# Design review: a minibinder for precorrin-6B methylase

The target was precorrin-6B methylase from Methanopyri, possibly a single domain of it.

Target sequence: MFNVVDPSDLVTEGVPGPTKPVMKATVLAVLRPRPGERILEIGAGSGSLTLELARAVGPLGRVYAVEGDKEAFRSLERNVRDFCLEDRIEIVRGWAPEALEDVDEVDAAVVSGSERLEEVLLALAERVRRAILLNAVTPETFATAVKALDGWRRSCLCMVWGEGKVLRRGTLFSGMRTSYLALFEPER

Starting binder: MKELVILSVIDENGKKRTHYFFGDDPKEKREKFLENVRESMREAGFSEEIVENFIKVLRKALS

The two are predicted to dock like this:
């Protein structure tokens, strides 16, 4: 498989969430979830990325989706059921790092929040075999992660994606979205 | 629809290599943008598999 994800394959009308298709595709391209892997997602929200991770790891893999917000958690539960992915998605209600007490070792993790990030990343460092991927929207969040995982090898992108509307006098770009994507891998 | 992509590849020292793409750019400029991104990602330590996966995503999204 040359490509874990094709952006057009990710865009479905039944997949909830605010994540742009290109950003989901980028997360999957960088994280490289593989069939059979165990993946931990911190801040699953309504499950838009969760569903794609579950598809990528397949029936022999497992996704642990951690979400503490009551409304988001209800949406996540519904979407997992509606897409029939209960066999490979374990929904963990709570806030990291405490919610991780019941989560064993995993192959990789994705983090999309900044709440108590240093503590979260240090807890993940104890559980993750190959990679931690941070998806952050501020340079401060990105910098926190770089310091917390200083001993890890890192590969980082900052992507700003905007959409243009053609007007009579030119193009107006709006809807600019910024993401810092930091992939951390153990040195040793 | 026209798209604007500003992509910075950040090395271990925090040095950025920034690339710009505008949706009206001709195919030749798109491919040059992608090649420049590829090279900067390699220089920043991304594995070849990740580089090629991401370039595929970008190419399709910018088509």
């Amino acid at each position: 498989m040359f490509n874990v994800v094709d952006p057009s394959d990710l865009v479905t009308e039944g997949v909830p969430g605010p994540t742009k298709p290109v950003m989901k595709a980028t997360v999957l391209a960088v994280l490289r979830p593989r069939p059979g892997e165990r993946i931990l997602e911190i801040g699953a929200g309504s499950g838009s990325l969760t569903l794609e991770l579950a598809r990528a790891v397949g029936p022999l893999g497992r996704v642990y989706a951690v979400e503490g917000d009551k409304e988001a958690f209800r949406s996540l539960e519904r979407n997992v059921r509606d897409f029939c992915l209960e066999d490979r998605i374990e929904i963990v209600r709570g806030w990291a790092p405490e919610a991780l007490e019941d989560v064993d070792e995993v192959d990789a993790a994705v983090v999309s929040g900044s709440e108590r990030l240093e503590e979260v990343l240090l807890a993940l460092a104890e559980r993750v075999r190959r990679a931690i991927l941070l998806n952050a929207v501020t340079p401060e969040t990105f910098a926190t992660a770089v310091k917390a995982l200083d001993g890890w090898r890192r590969s980082c992108l900052c992507m700003v994606w905007g959409e243009g509307k053609v007007l009579r006098r030119g193009t107006l770009f709006s809807g600019m979205r910024t993401s810092y994507l930091a992939l951390f891998e153990p040195e040793r | 629809m026209k798209e604007l992509v500003i992509l910075s590849v950040i090395d271990e020292n925090g040095k950025k290599r920034t690339h710009y793409f505008f949706g009206d750019d001709p195919k030749e400029k798109r491919e040059k943008f992608l090649e420049n991104v590829r090279e900067s990602m390699r220089e920043a330590g991304f594995s070849e598999e990740i580089v090629e996966n991401f370039i595929k995503v970008l190419r399709k999204a910018l088509s």

All structures and outcomes here were computed, and none has been tested experimentally.

## The first strand and the helical face

The first variant carried K2->L, E49->R and V57->T, and predicted binding fell far below the reference (the best design so far, here the start). No reliable complex emerged. Binder K2 had lain against target V166, T171 and F173, V57 against target P7 and A25, and E49 had formed salt bridges with target R32 and R34. An arginine there might be repelled, though the three mutations could not be separated.

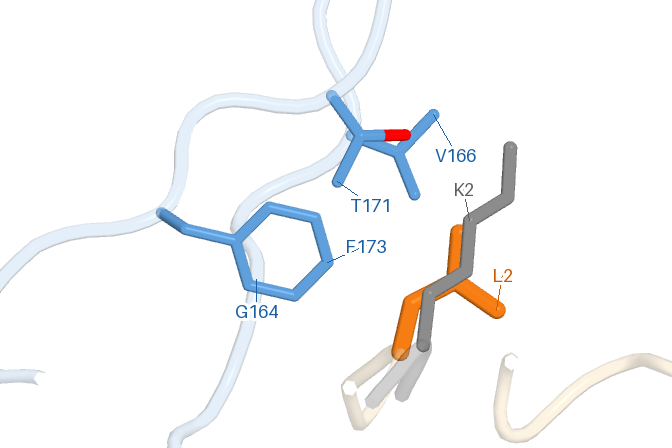
K2->L near target G164, V166, T171 and F173, with the old side chain gray, the new one orange and the target blue. The close-ups each come from a single predicted structure, whose polar contacts are dashed; some don't hold up in repeat predictions, and the text doesn't count them.

With K2->R, F46->Y and E49->R, predicted association was strongly disfavored, again without a dependable binding mode. The charge reversal recurred, while tyrosine added a hydroxyl where binder F46 had rested on target S155, C156 and L157. Either seemed more disruptive than exchanging one positive residue for another.

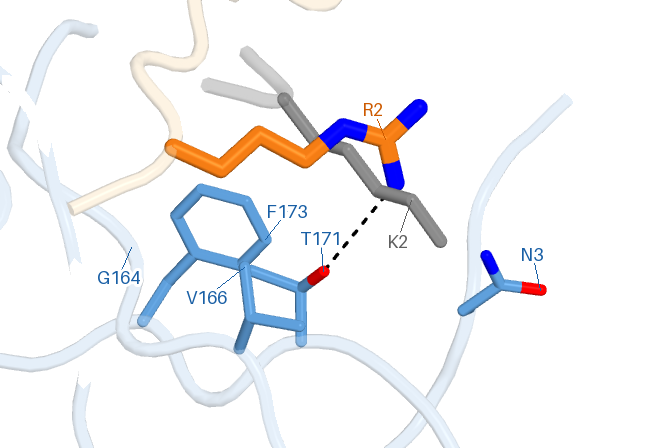
K2->R beside target G164, V166, T171 and F173.

L4->A, I6->L and F46->L sent predicted affinity sharply down, and the binder could not be placed reliably. Binder L4 and I6 had made backbone hydrogen bonds to target G162 and V160, pairing strand with strand. The new residues could still make those bonds, but alanine offered less to target F173 and M176, and leucine lacked the broad ring of binder F46.

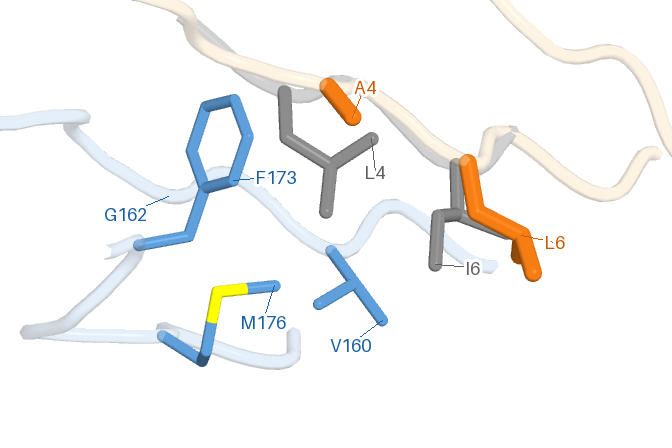
L4->A and I6->L, overlaid on the earlier pose, with target V160, G162, F173 and M176.

Checked in silico, L4->E, N53->M and K60->H looked like a downgrade. Binder E4 kept its backbone bond but left target F173 and M176 for G164 and L167. Binder K2 also lost its bond to target G164, and binder F22 its contact with F173. M53 and H60 reached additional target residues, but these apparently did not offset the disturbance at the strand's tip.

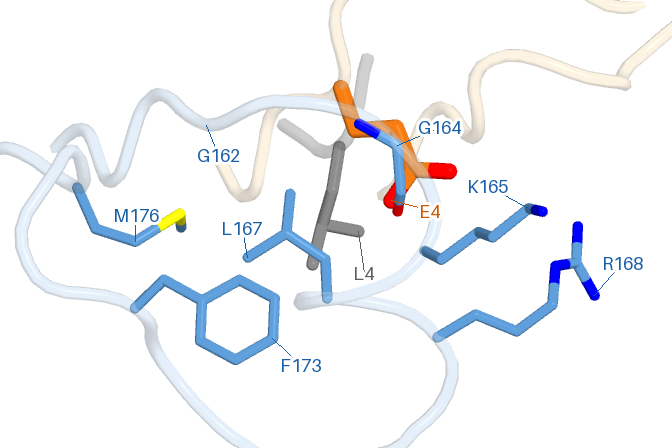
L4->E among target G162, G164, L167, F173 and M176.

The predicted effect of L4->V, I10->K and A44->S was severely detrimental, leaving no credible complex. Valine shortened binder position 4, and A44 had only grazed the target. Lysine brought a charge to where binder I10 had nestled against target F142 and C156, a plausible cost on such a nonpolar surface.

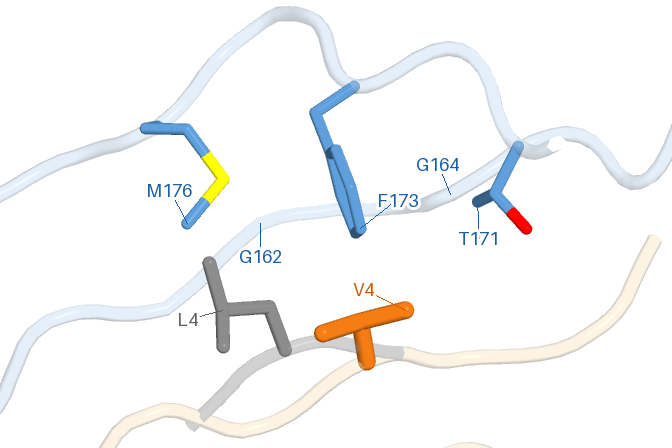
L4->V near target G162, F173 and M176.

## The interhelical loop, second helix and strand contacts

After G45->S, F54->L and K56->I, modelled binding rose, and this variant became the reference. Binder S45 kept the backbone bond to target R153, L54 retained target T26 but released L157, and I56 had no persistent contact. Elsewhere, binder V5 gained target M159, I10 replaced V9 and M41 against target L157, and N53 hydrogen-bonded to the backbone of target A29. The smaller leucine may have let the binder settle differently, but no mutation could be credited alone.

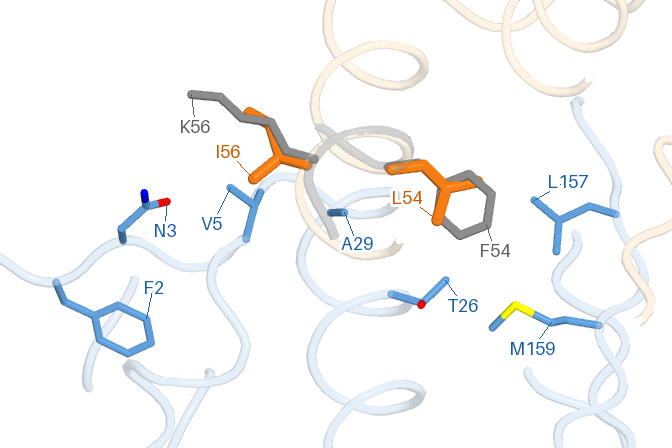
F54->L and K56->I with target T26, A29, L157 and M159.

For L4->F, F46->Y and K60->A, computed association was heavily disfavored, with no trustworthy arrangement of the chains. Phenylalanine enlarged the binder side chain facing target F173 and M176, and alanine removed the salt bridge that binder K60 now made with target D6. F46->Y had accompanied both this collapse and an earlier one, making it a suspect.

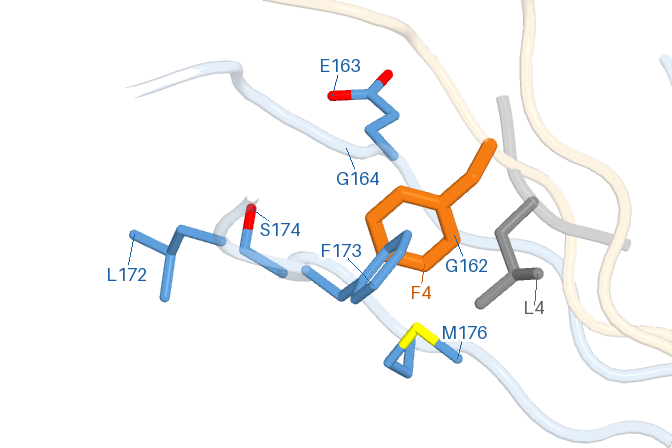
L4->F, overlaid on the earlier pose, near target G162, E163, F173 and M176.

K2->E, I6->V and I10->R drove predicted affinity far down, and no convincing complex formed. Binder K2 and I6 had contributed backbone bonds, whereas I10 also packed against target F142, C156, L157 and Y180. As with lysine, a charge in that hydrophobic patch was a likely liability.

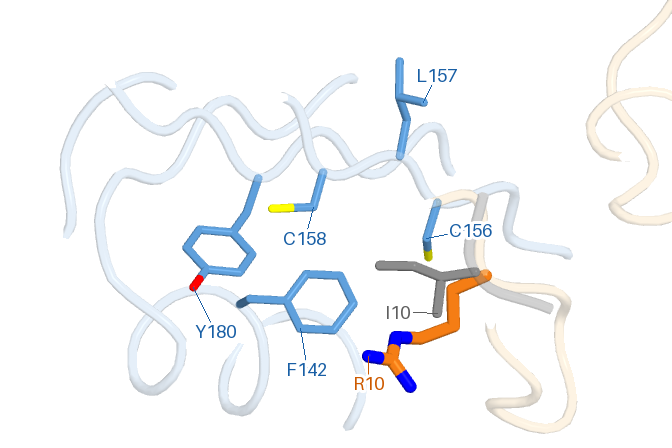
I10->R against target F142, C156, L157 and Y180.

In silico, E3->P, E12->Q and L54->F came out even, so the reference stayed. Binder P3 still touched target W161 but lost the hydrogen bond to it, while Q12 added a bond to the backbone of target R154. The restored F54 reached target L157 and M159, but binder N53 lost its bond to target A29. These gains and losses may have cancelled.

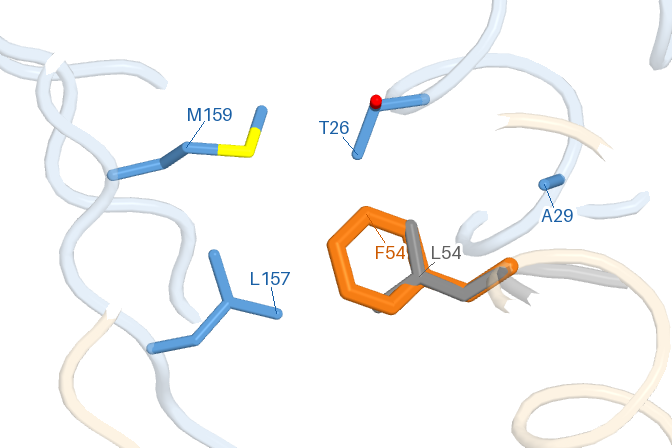
L54->F beside target T26, A29, L157 and M159.

F22->Y, F46->M and I50->V were predicted to be highly detrimental. Binder Y22 no longer held target T171 and F173, and V50 kept target V30 but lost R32. M46 touched the same residues as the phenylalanine, though perhaps less snugly. Binder V5 and I10 also lost target M159 and L157, respectively, suggesting widespread loosening.

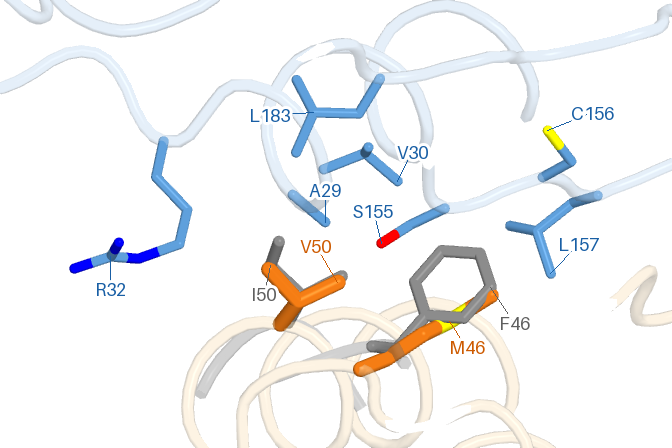
F46->M and I50->V with target V30, R32, S155, C156 and L157.

Modelled binding dropped steeply after L4->K, A44->K and I56->V, and the binder found no well-defined position. Binder A44 and I56 had made little or no contact. That cast suspicion on the charge replacing L4 beside target F173 and M176, consistent with the earlier glutamate variant.

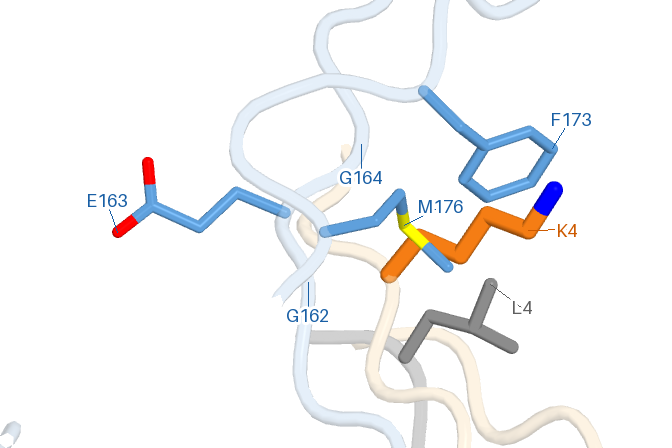
L4->K, overlaid on the earlier pose, near target G162, F173 and M176.

With S45->G, L54->F and K60->E, predicted association was weaker than for the reference. Binder G45 lost the backbone bond to target R153, and E60 lost the salt bridge to target D6, a like charge. F54 again reached target L157 and M159, while binder V5 lost M159 and I10 lost F142 and L157. Since L54->F had also appeared in a neutral variant, the other two mutations may have mattered more.

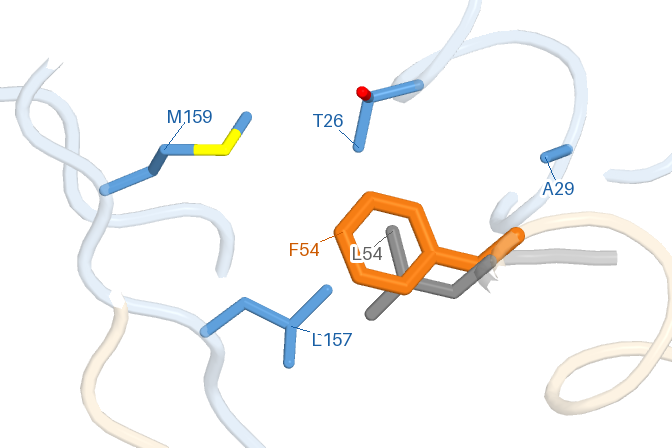
L54->F with target T26, A29, L157 and M159.

## The paired strand and its neighbors

L4->F, I6->F and S8->F left predicted affinity essentially flat and were not kept. All three binder positions retained their backbone bonds, to target G162, V160 and C158. F4 kept target F173 and M176 and added E163, while F8 leaned on C158. This side of the strand appeared to accept bulk without rewarding it, which pointed to F46->Y or K60->A in the earlier L4->F variant.

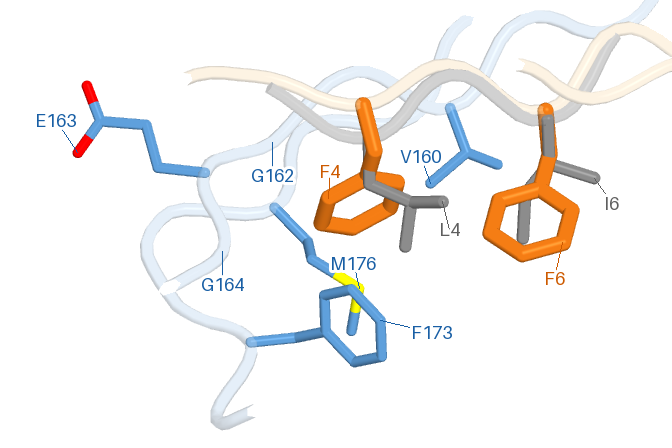
L4->F and I6->F along target V160, G162, F173 and M176.

Evaluated computationally, I10->L, I50->V and K60->E were a major downgrade. Binder L10 held target F142, C156 and L157 but missed Y180, V50 kept target V30 and R32 with a smaller side chain, and E60 again gave up target D6. Poorer packing may have compounded the lost salt bridge, although the contacts changed little for so large a drop.

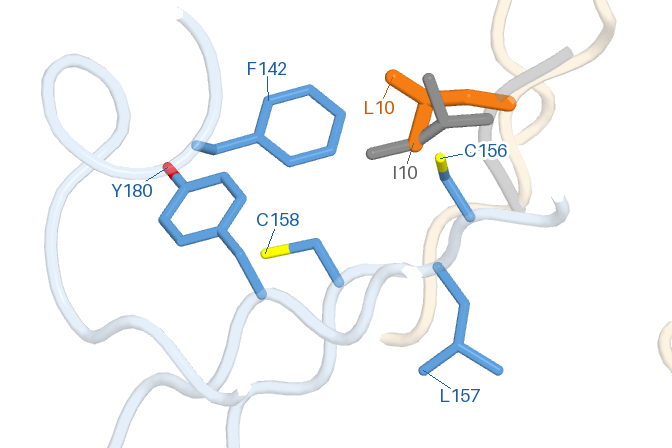
I10->L against target F142, C156, L157 and Y180.

The predicted effect of E3->P, E12->Q and F22->Q was favorable, and this variant became the reference. Binder P3 rested on target W161, and Q12 again added a bond to the backbone of target R154. Q22 traded packing on target T171 and F173 for a hydrogen bond to T171. The earlier neutral variant shared the first two mutations, so the difference could reflect Q22, the retained L54, or both.

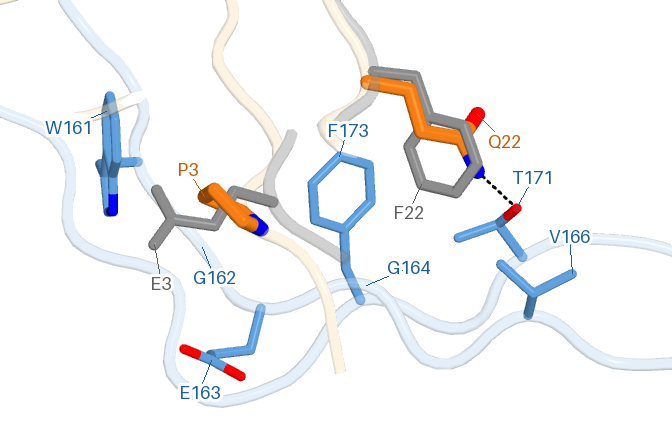
E3->P and F22->Q near target W161, T171 and F173.

After I10->Y, Q12->Y and F46->N, computed binding plunged, and no reliable complex remained. Tyrosine may have crowded the site of binder I10 beside target F142, and it removed the Q12 amide that bonded to target R154. Asparagine put a small polar group where binder F46 had covered target S155, C156 and L157.

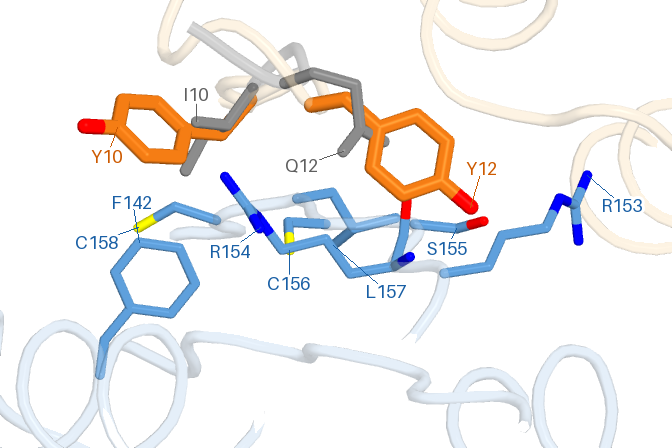
I10->Y and Q12->Y, overlaid on the earlier pose, near target F142, R154, C156 and L157.

For L4->I, I6->V and A44->G, predicted association was on par with the reference, which was retained. Binder I4 and V6 preserved their backbone bonds, I4 still touched target F173, and G44 remained peripheral. Binder I10 lost target L157 without evident cost. The tolerance of V6 suggested that K2->E or I10->R explained the earlier collapse involving I6->V.

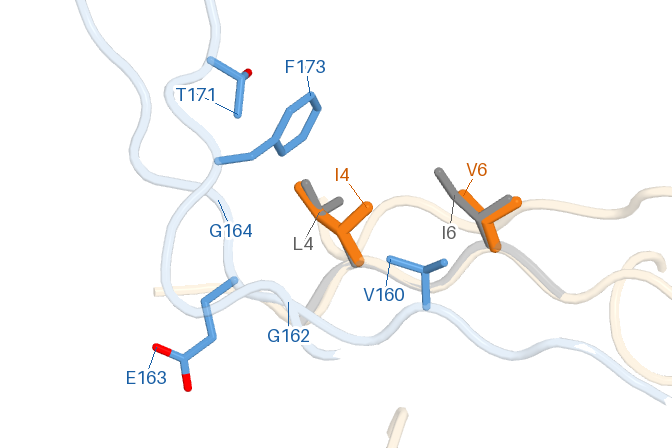
L4->I and I6->V beside target V160, G162, E163 and F173.

K2->R, S8->D and A61->S produced no clear shift in predicted affinity and were not adopted. Binder R2 and D8 kept their backbone bonds to target G164 and C158, and S61 still met target V22 and W161. Binder V5 lost target M159 and S45 a bond to target S155, while L7 gained target L157. Arginine thus seemed acceptable at position 2, leaving F46->Y and E49->R as the likelier problems in the second variant.

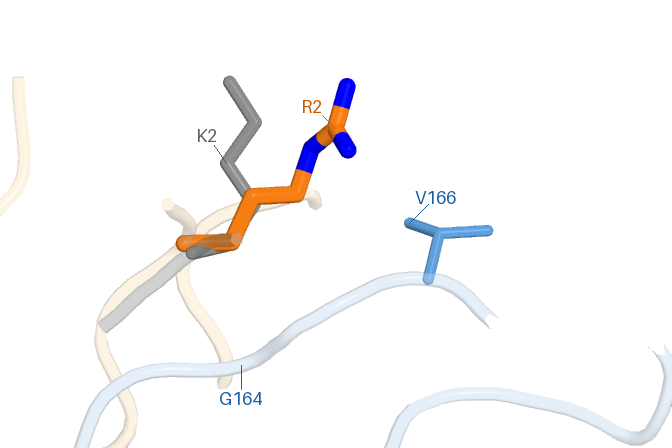
K2->R beside target G164 and V166.

## The interface as a whole

The best design carried G45->S, F54->L and K56->I together with E3->P, E12->Q and F22->Q. It was predicted to bind far better than the start, with a confidently modelled interface.

Final binder: MKPLVILSVIDQNGKKRTHYFQGDDPKEKREKFLENVRESMREASFSEEIVENLIIVLRKALS

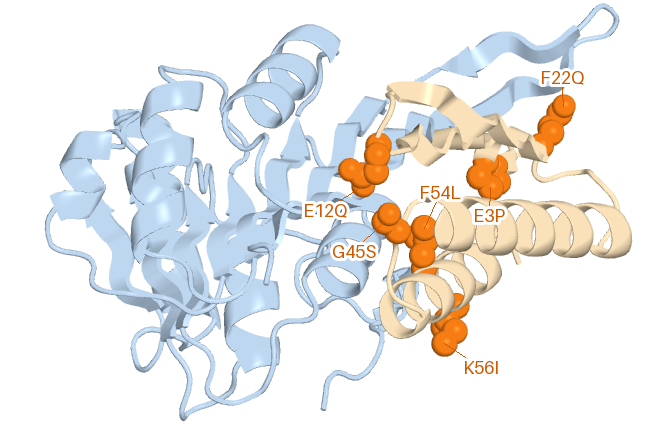
The final complex, with the target pale blue, the binder pale orange and side chains differing from the start as orange spheres.

The predictions favored a binder strand paired through positions 2, 4, 6, 8 and 10 with target G164, G162, V160, C158 and C156. Binder positions 6 and 8 tolerated varied side chains. Position 4, beside target F173, suited a sizeable hydrophobe (leucine, isoleucine or phenylalanine), while small or charged residues appeared only in weaker variants.

Binder I10, against target F142, C156, L157 and Y180, and F46, over target S155 to L157, looked least negotiable. Every variant changing either was predicted to be far worse, although always with other mutations present. The same held for reversing binder E49, opposite target R32 and R34, and for shortening I50 beside target V30. Binder K60 was also best kept positive for target D6.

Around that core, the predictions favored binder S45, L54 and I56 as a set, and P3, Q12 and Q22 as another, with the glutamines bonding to target R154 and T171. They argued against charges on the hydrophobic patches and like charges facing the target's salt-bridge partners, and gave no reward for extra aromatic bulk at binder positions 4, 6 and 8.